Biochemist: A phenylalanine on a helix, with an aspartate next door, marks this site on a YopX family protein from Streptococcus equi. The target sequence is: MNKEFRVWDSLCKEMNLVEIINYEDSKIYPFCKEGFKRIMHFDEAVLMQLAYYDDNVVIYDKDILRDSNSGKLGVVVYSYKHCVWKVITQTKDELLFDWLDCDVVGNAYENPELLKGIW

The starting antibody Fv, numbered sequentially along each chain, is: VH: EVQLLESGGGLVQPGGSLRLSCAASGFNFRNFRMSWVRQAPGKGLELVSDIRKKSHNYATYYSDSVKDRFTISRDDSKNTLYLQMNSLRAEDTAVYYCTVQVGRRVQYWGQGTLVTVSS VL: DIQLTQSPSSLSASVGDRVTITCRASQSAILLGVNALHWYQQKPGKAPKLLIYRASNLQSGVPSRFSGSGSGTDFTLTISSLQPEDFATYYCQHEGKKGFTFGGGTKVEIK

The predicted pose of the binder on its target:
């Protein structure tokens, strides 16, 4: 299992863990503990990079976090301009570092309704 | 306004036990990671123990100096943090602070409660 | 496990002096592209109070004579014009992936 990524299947509307990213055949092989899962072509897939991991917290790109104090929501994105992970909120961009103990309440693909208060 | 009120400190003989309590108010206690930090007389600050919120499975951390002797716990229904201290030693003599982390820093501190371990 | 070494362990200064305190980390204090290093003030008989977070950001309510600088392994707390209420012990703190550690402290005393 490749923990550096998760993958959204844009065709089936399903979030998957990654087993193999195969550049030779342009396919993503999802992790499946038992049985089968659909193998995706790169054109059908949205890869989301692991942003942060420790013993208690796993945060991926496009995760939606809830601030412990205010309850406001933010979406995790990487800023190529600033070379840092950020959380985009309705009011401003913040550092992911400041949100590391906040709850992950969804992601932009499984929970697009949560983005209404953010973008 | 955030308030952290420690109690349960006192004089105890080596080998004895004490239970510290920290009554919290002014914030949504269940959403925050809580810690005990101690300070021996004339010495610096030392993390004793840390406990995560329910969504992080109440995961705990103990410094090596107290591991297997101290137990951190919390009761979210009572907004109370606890430290059960067993097999106390002279080197455990310190002021014990209840603390709250916000954004990966120690944001709020209680007044502290003194524990003295002496014959 | 990161260790924090503060210098000096104590100093004597007069009101109005510029005071500089250093904190050196045994390895880089950068986490997610930011400096995970914070400064606290502790007056005798009182709990510590947050002054500076993420190396250089002034906590709300802290006077502007306090400033923080540095990156990676070397950090500095500066008091531009020492006031009577600033005689205290100052601690740096780092939190990595597991837990947090404090420096040994720097006691600032009246001369």
């Amino acid at each position: 299992m490749n923990k550096e990524f998760r993958v959204w299947d844009s065709l089936c509307k399903e979030m998957n863990l990654v087993e193999i990213i195969n550049y030779e055949d342009s396919k993503i092989y999802p992790f499946c503990k038992e049985g089968f899962k659909r193998i995706m072509h790169f054109d059908e897939a949205v890869l989301m990079q692991l942003a942060y991991y420790d013993d208690n917290v796993v945060i991926y790109d496009k995760d939606i976090l809830r601030d412990s104090n205010s309850g406001k929501l933010g979406v995790v994105v990487y800023s190529y301009k600033h070379c840092v992970w950020k959380v985009i909120t309705q009011t401003k961009d913040e550092l992911l570092f400041d949100w590391l103990d906040c709850d992950v309440v969804g992601n932009a693909y499984e929970n697009p309704e949560l983005l209404k208060g953010i973008w | 306004e955030v308030q952290l009120l420690e109690s349960g400190g006192g004089l105890v003989q080596p080998g004895g036990s004490l239970r510290l309590s920290c009554a919290a108010s002014g914030f949504n206690f269940r959403n925050f990671r809580m810690s005990w930090v101690r300070q021996a007389p004339g010495k610096g600050l030392e993390l004793v123990s840390d406990i995560r919120k329910k969504s992080h499975n109440y995961a705990t951390y103990y410094s090596d100096s107290v591991k297997d002797r101290f137990t951190i716990s919390r009761d979210d229904s009572k907004n109370t943090l606890y430290l059960q201290m067993n097999s106390l030693r002279a080197e455990d003599t310190a002021v014990y602070y209840c603390t709250v982390q916000v954004g990966r820093r120690v944001q709020y501190w209680g007044q502290g409660t003194l524990v003295t371990v002496s014959s | 496990d990161i260790q924090l070494t503060q210098s000096p362990s104590s100093l004597s200064a007069s009101v109005g002096d510029r005071v500089t305190i250093t904190c050196r980390a045994s390895q880089s204090a950068i986490l997610l592209g930011v400096n995970a290093l914070h400064w606290y003030q502790q007056k005798p008989g009182k709990a510590p109070k947050l002054l500076i977070y993420r190396a250089s950001n002034l906590q709300s309510g802290v006077p502007s004579r306090f400033s923080g600088s540095g990156s990676g392994t070397d950090f500095t707390l500066t008091i531009s014009s020492l006031q009577p209420e600033d005689f205290a012990t100052y601690y740096c703190q780092h939190e990595g992936k597991k837990g947090f550690t404090f420096g040994g402290g720097t006691k600032v005393e009246i001369k």

How does it sit?

Structural biologist: The light chain surrounds that phenylalanine, target F97, and reaches Y52. The heavy chain faces target N56, S68 and several aspartates. Every structure and outcome here is computed, with no experimental confirmation.

Biochemist: The first round combines heavy S55→R, light L31→V and light R54→H. What do the originals touch?

Structural biologist: The serine hydrogen-bonds to target D103, the leucine packs against Y52 and F97, and the arginine lies on L95 and F97 while pairing with D98. Predicted affinity falls sharply. Both light replacements keep only F97, and heavy R55 pairs with D103 but approaches target R66, a like charge. Any of these could contribute.

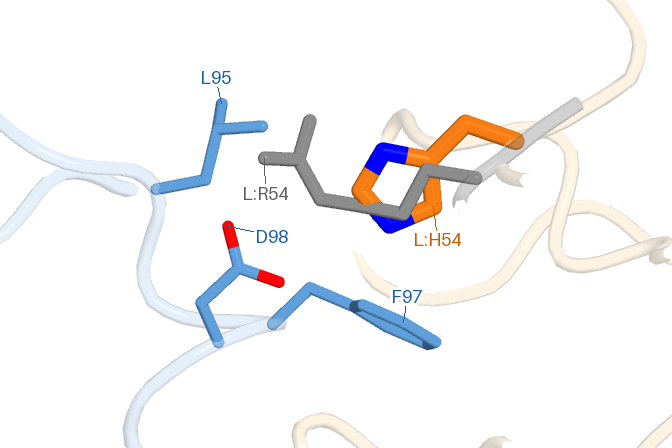
Light R54→H near target L95, F97 and D98, with the old side chain gray, the new one orange and target residues blue. In every panel, a dashed line is a polar contact in that particular model; the text follows the consensus of the predictions, so the two can differ.

Biochemist: What about heavy H56→I?

Structural biologist: The histidine rests against target N56 and D101. Predicted affinity is essentially unchanged, so the start remains the reference. Isoleucine keeps only N56, suggesting that the D101 contact adds little here.

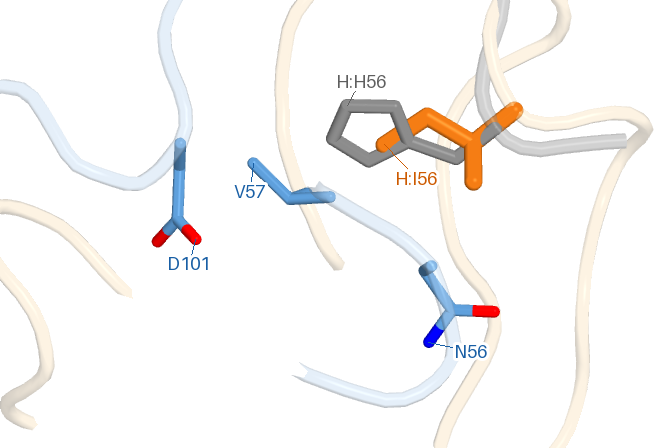
Heavy H56→I beside target N56, V57 and D101.

Biochemist: Next come heavy N31→Y, light R54→W and light K97→H.

Structural biologist: The asparagine's backbone hydrogen-bonds to target S68, the arginine spans L95, F97 and D98, and the lysine touches Y52 and bonds to the Y53 backbone. This is a much poorer predicted binder. It has no reliable placement on the target, so contacts cannot identify a cause.

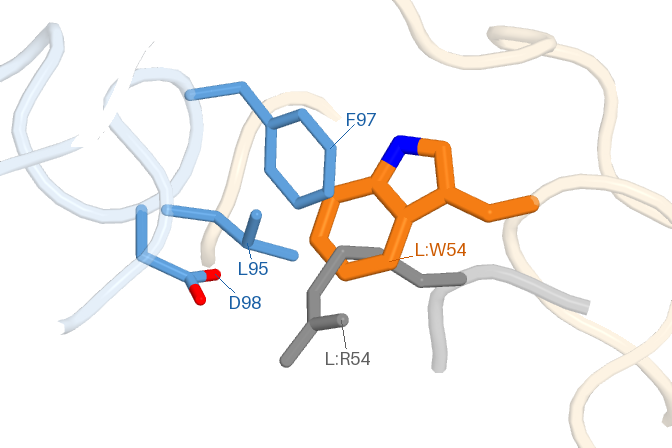
Light R54→W with target L95, F97 and D98.

Biochemist: And heavy R105→L with light L32→F and A36→P?

Structural biologist: The arginine forms a salt bridge with target D98, the leucine nestles among Y52, L96 and L100, and the alanine touches F97. The predicted effect is strongly negative. Heavy L105 finds no lasting partner and light F32 keeps only Y52. Light P36 still meets F97, but light R54 slips off it. Lost charge pairing and disturbed packing are both plausible causes.

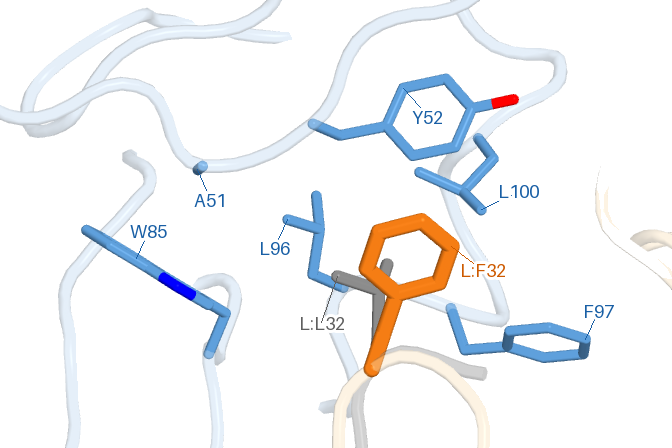
Light L32→F among target Y52, W85, L96, F97 and L100.

Biochemist: What does light R54→F do alone?

Structural biologist: It replaces the arginine that covers target L95 and F97 and pairs with D98. We expect a far weaker binder. Phenylalanine touches all three but cannot make the salt bridge, so the charge probably matters. That fits the histidine and tryptophan variants too.

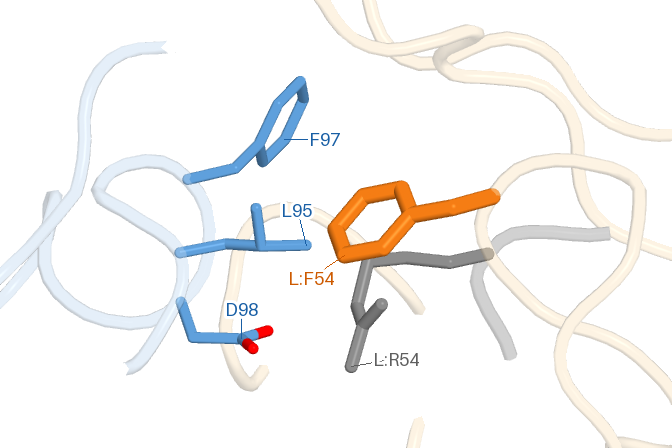
Light R54→F against target L95, F97 and D98.

Biochemist: And light A36→Y?

Structural biologist: The alanine's methyl group sits against target F97. Predicted affinity falls steeply, and no dependable pose emerges. My inference is that the space cannot hold a large ring.

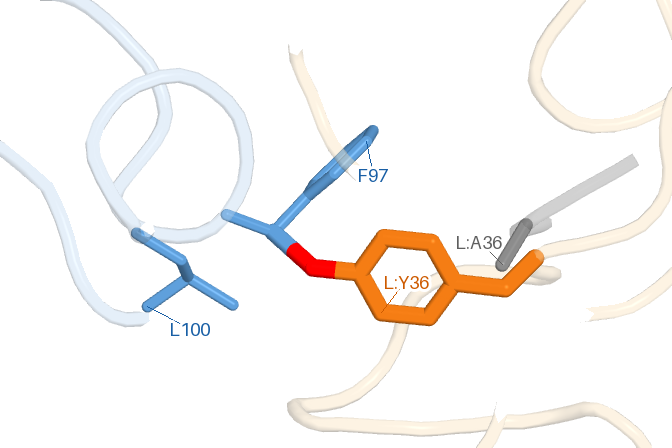
Light A36→Y near target F97 and L100.

Biochemist: How about heavy F32→Y, R52→W and H56→F together?

Structural biologist: The phenylalanine contacts target S68 and N69, the arginine N56, and the histidine N56 and D101. Predicted affinity rises, and this becomes the reference. Heavy Y32 hydrogen-bonds to N69, heavy W52 spreads over N56, V57 and D101, and heavy F56 keeps the histidine's partners. Heavy K53 gains a bond to S68, although heavy R105 loses D98 and light R54 loses L95. Broad aromatic faces may suit these target loops, but no single substitution can take the credit.

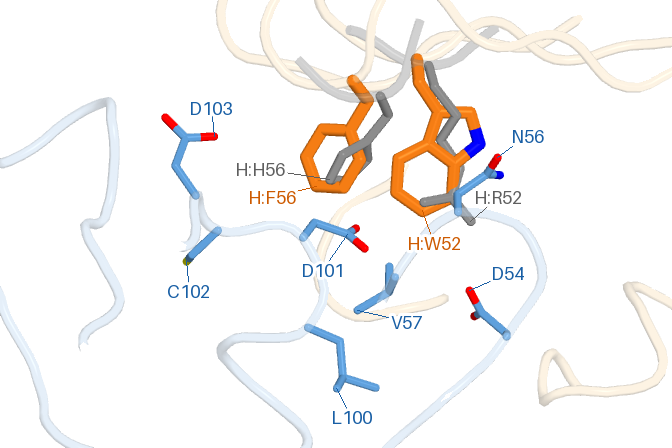
Heavy H56→F and R52→W around target N56, V57 and D101.

Biochemist: On that background, what of heavy S55→L, heavy F56→M and light K97→L?

Structural biologist: The serine bonds to target D103, the phenylalanine covers N56 and D101, and the lysine leans on Y52. The result is a much poorer predicted binder, with no trustworthy pose. Losing a hydroxyl, a ring or a charge could each matter.

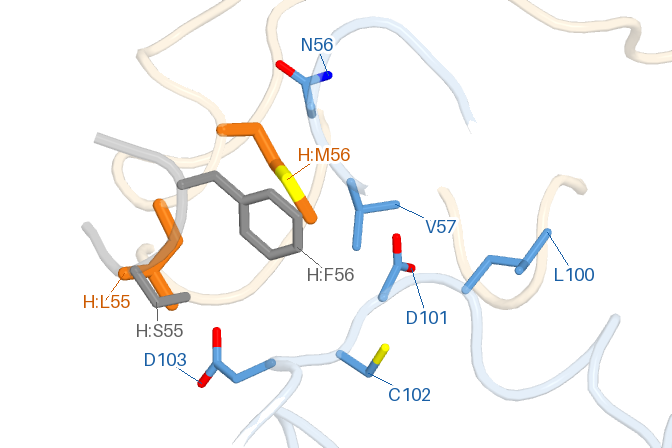
Heavy F56→M and S55→L near target N56, D101 and D103.

Biochemist: And heavy S55→D by itself?

Structural biologist: This exchanges the hydroxyl that bonds to target D103 for a carboxylate. The predicted effect is negative. The two aspartates sit close together and probably repel, and heavy K53 loses its bond to S68.

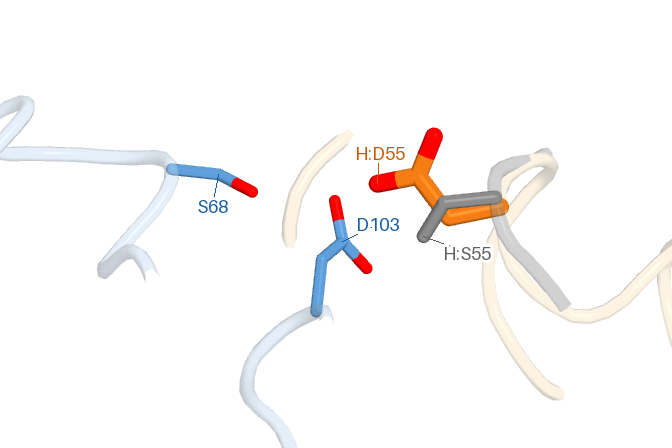
Heavy S55→D with target S68 and D103.

Biochemist: Now heavy K53→I, light L32→K and light R54→K.

Structural biologist: The heavy lysine pairs with target D103 and bonds to S68 and the D101 backbone. The leucine contacts Y52, L96 and L100, and the arginine F97 and D98. Predicted affinity falls a long way, leaving no credible pose. Stripping out a polar anchor or putting charge among nonpolar groups could be responsible, but the substitutions cannot be separated.

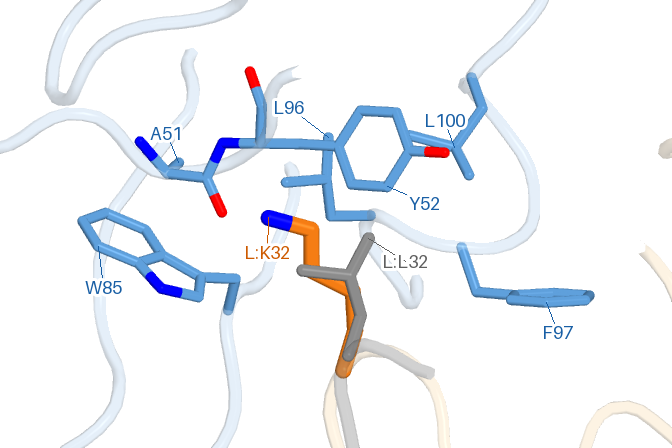
Light L32→K, laid onto the earlier design's pose, among target Y52, L96, F97 and L100.

Biochemist: What happens with heavy G103→K?

Structural biologist: The glycine only grazes target F97 and D101. This variant is expected to be a stronger binder and becomes the reference. The lysine lies against D98 without a defined salt bridge. Heavy R33 now pairs with D101, heavy R104 packs against it, and heavy Y32 reaches S68, while heavy N31 releases N69. Positive charge probably suits this acidic stretch, and the neighbouring adjustments may help.

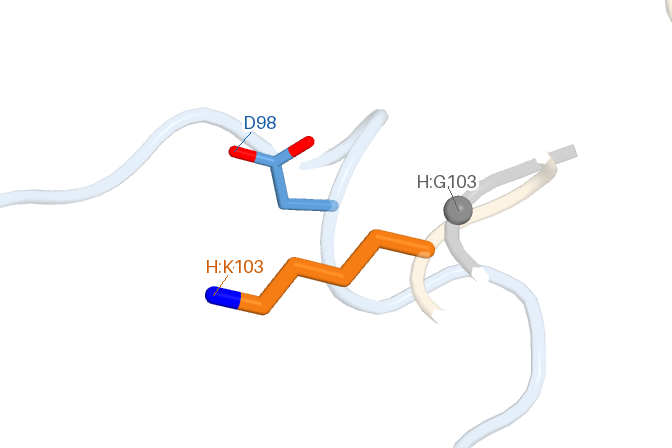
Heavy G103→K beside target D98.

Biochemist: Then heavy S55→D with light L32→V and K98→R?

Structural biologist: The serine bonds to target D103, the leucine meets Y52, L96 and L100, and the lysine has no consistent partner. The predicted effect is about neutral, so the reference stands. Heavy D55 again crowds D103, and heavy R33 loses D101. However, light V32 adds F97 and W85, including a backbone hydrogen bond to W85, and light R98 pairs with target D55. Those gains may offset the aspartate's cost, though neither is tested alone.

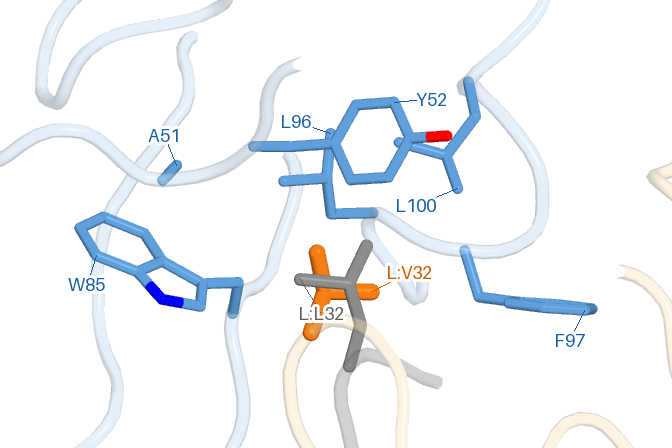
Light L32→V among target Y52, W85, L96, F97 and L100.

Biochemist: What about heavy R105→Y?

Structural biologist: In the current reference, that arginine again pairs with target D98. Predicted affinity falls. Like leucine earlier, tyrosine makes no lasting contact, and heavy Y32 and R104 lose some packing. The positive charge seems useful even with heavy K103 nearby.

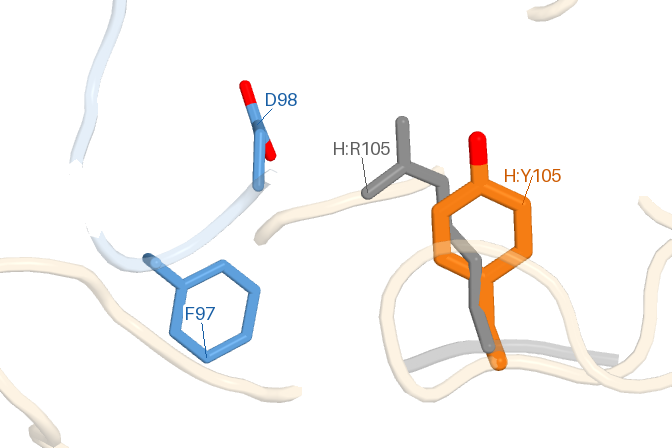
Heavy R105→Y near target F97 and D98.

Biochemist: And light A36→K?

Structural biologist: This replaces the methyl against target F97. It is a poorer predicted binder. Lysine still touches F97, but light K97 loses Y52. Together with the tyrosine result, this suggests a space suited to a small side chain.

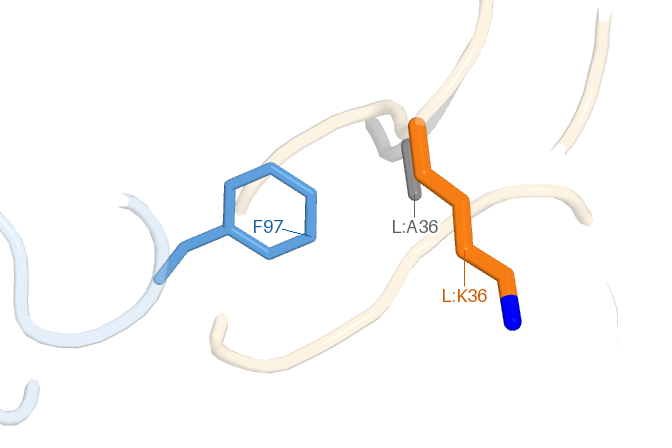
Light A36→K against target F97.

Biochemist: Which design comes out best overall?

Structural biologist: The one carrying heavy F32→Y, R52→W, H56→F and G103→K, with the light chain unchanged. It is a better predicted binder than the start, with a confidently modelled interface. Its sequence is: VH: EVQLLESGGGLVQPGGSLRLSCAASGFNFRNYRMSWVRQAPGKGLELVSDIWKKSFNYATYYSDSVKDRFTISRDDSKNTLYLQMNSLRAEDTAVYYCTVQVKRRVQYWGQGTLVTVSS VL: DIQLTQSPSSLSASVGDRVTITCRASQSAILLGVNALHWYQQKPGKAPKLLIYRASNLQSGVPSRFSGSGSGTDFTLTISSLQPEDFATYYCQHEGKKGFTFGGGTKVEIK

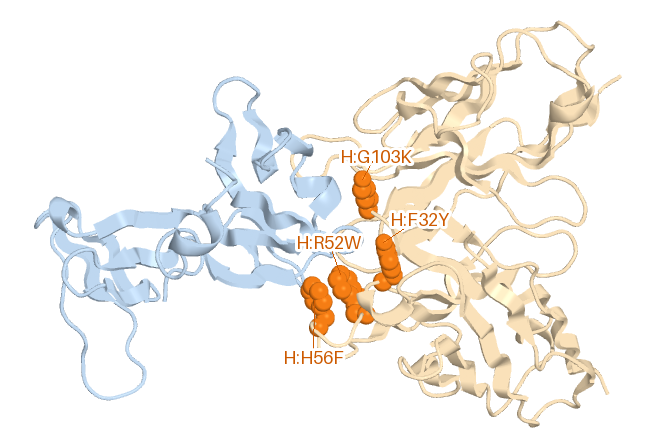
The whole final complex, with the target pale blue, the binder pale orange and side chains that differ from the start as orange spheres.

Biochemist: So what does this target want?

Structural biologist: The predictions favor nonpolar packing around target F97 and Y52, bordered by positive charge. Light L31, L32 and V34 supply aliphatic side chains, and light A36 stays small. Light R54 and heavy R105 pair with target D98, with heavy K103 alongside. Heavy R104 bridges target D54 and D101, and heavy K53 and the hydroxyl of heavy S55 hold target D103, although heavy R104 and K53 are never tested individually. Aromatics at heavy 32, 52 and 56 are favored as a set, covering the target loops around S68 and N56. The predictions argue against bulk at light 36, neutral replacements for the arginines facing target D98, and a carboxylate next to target D103.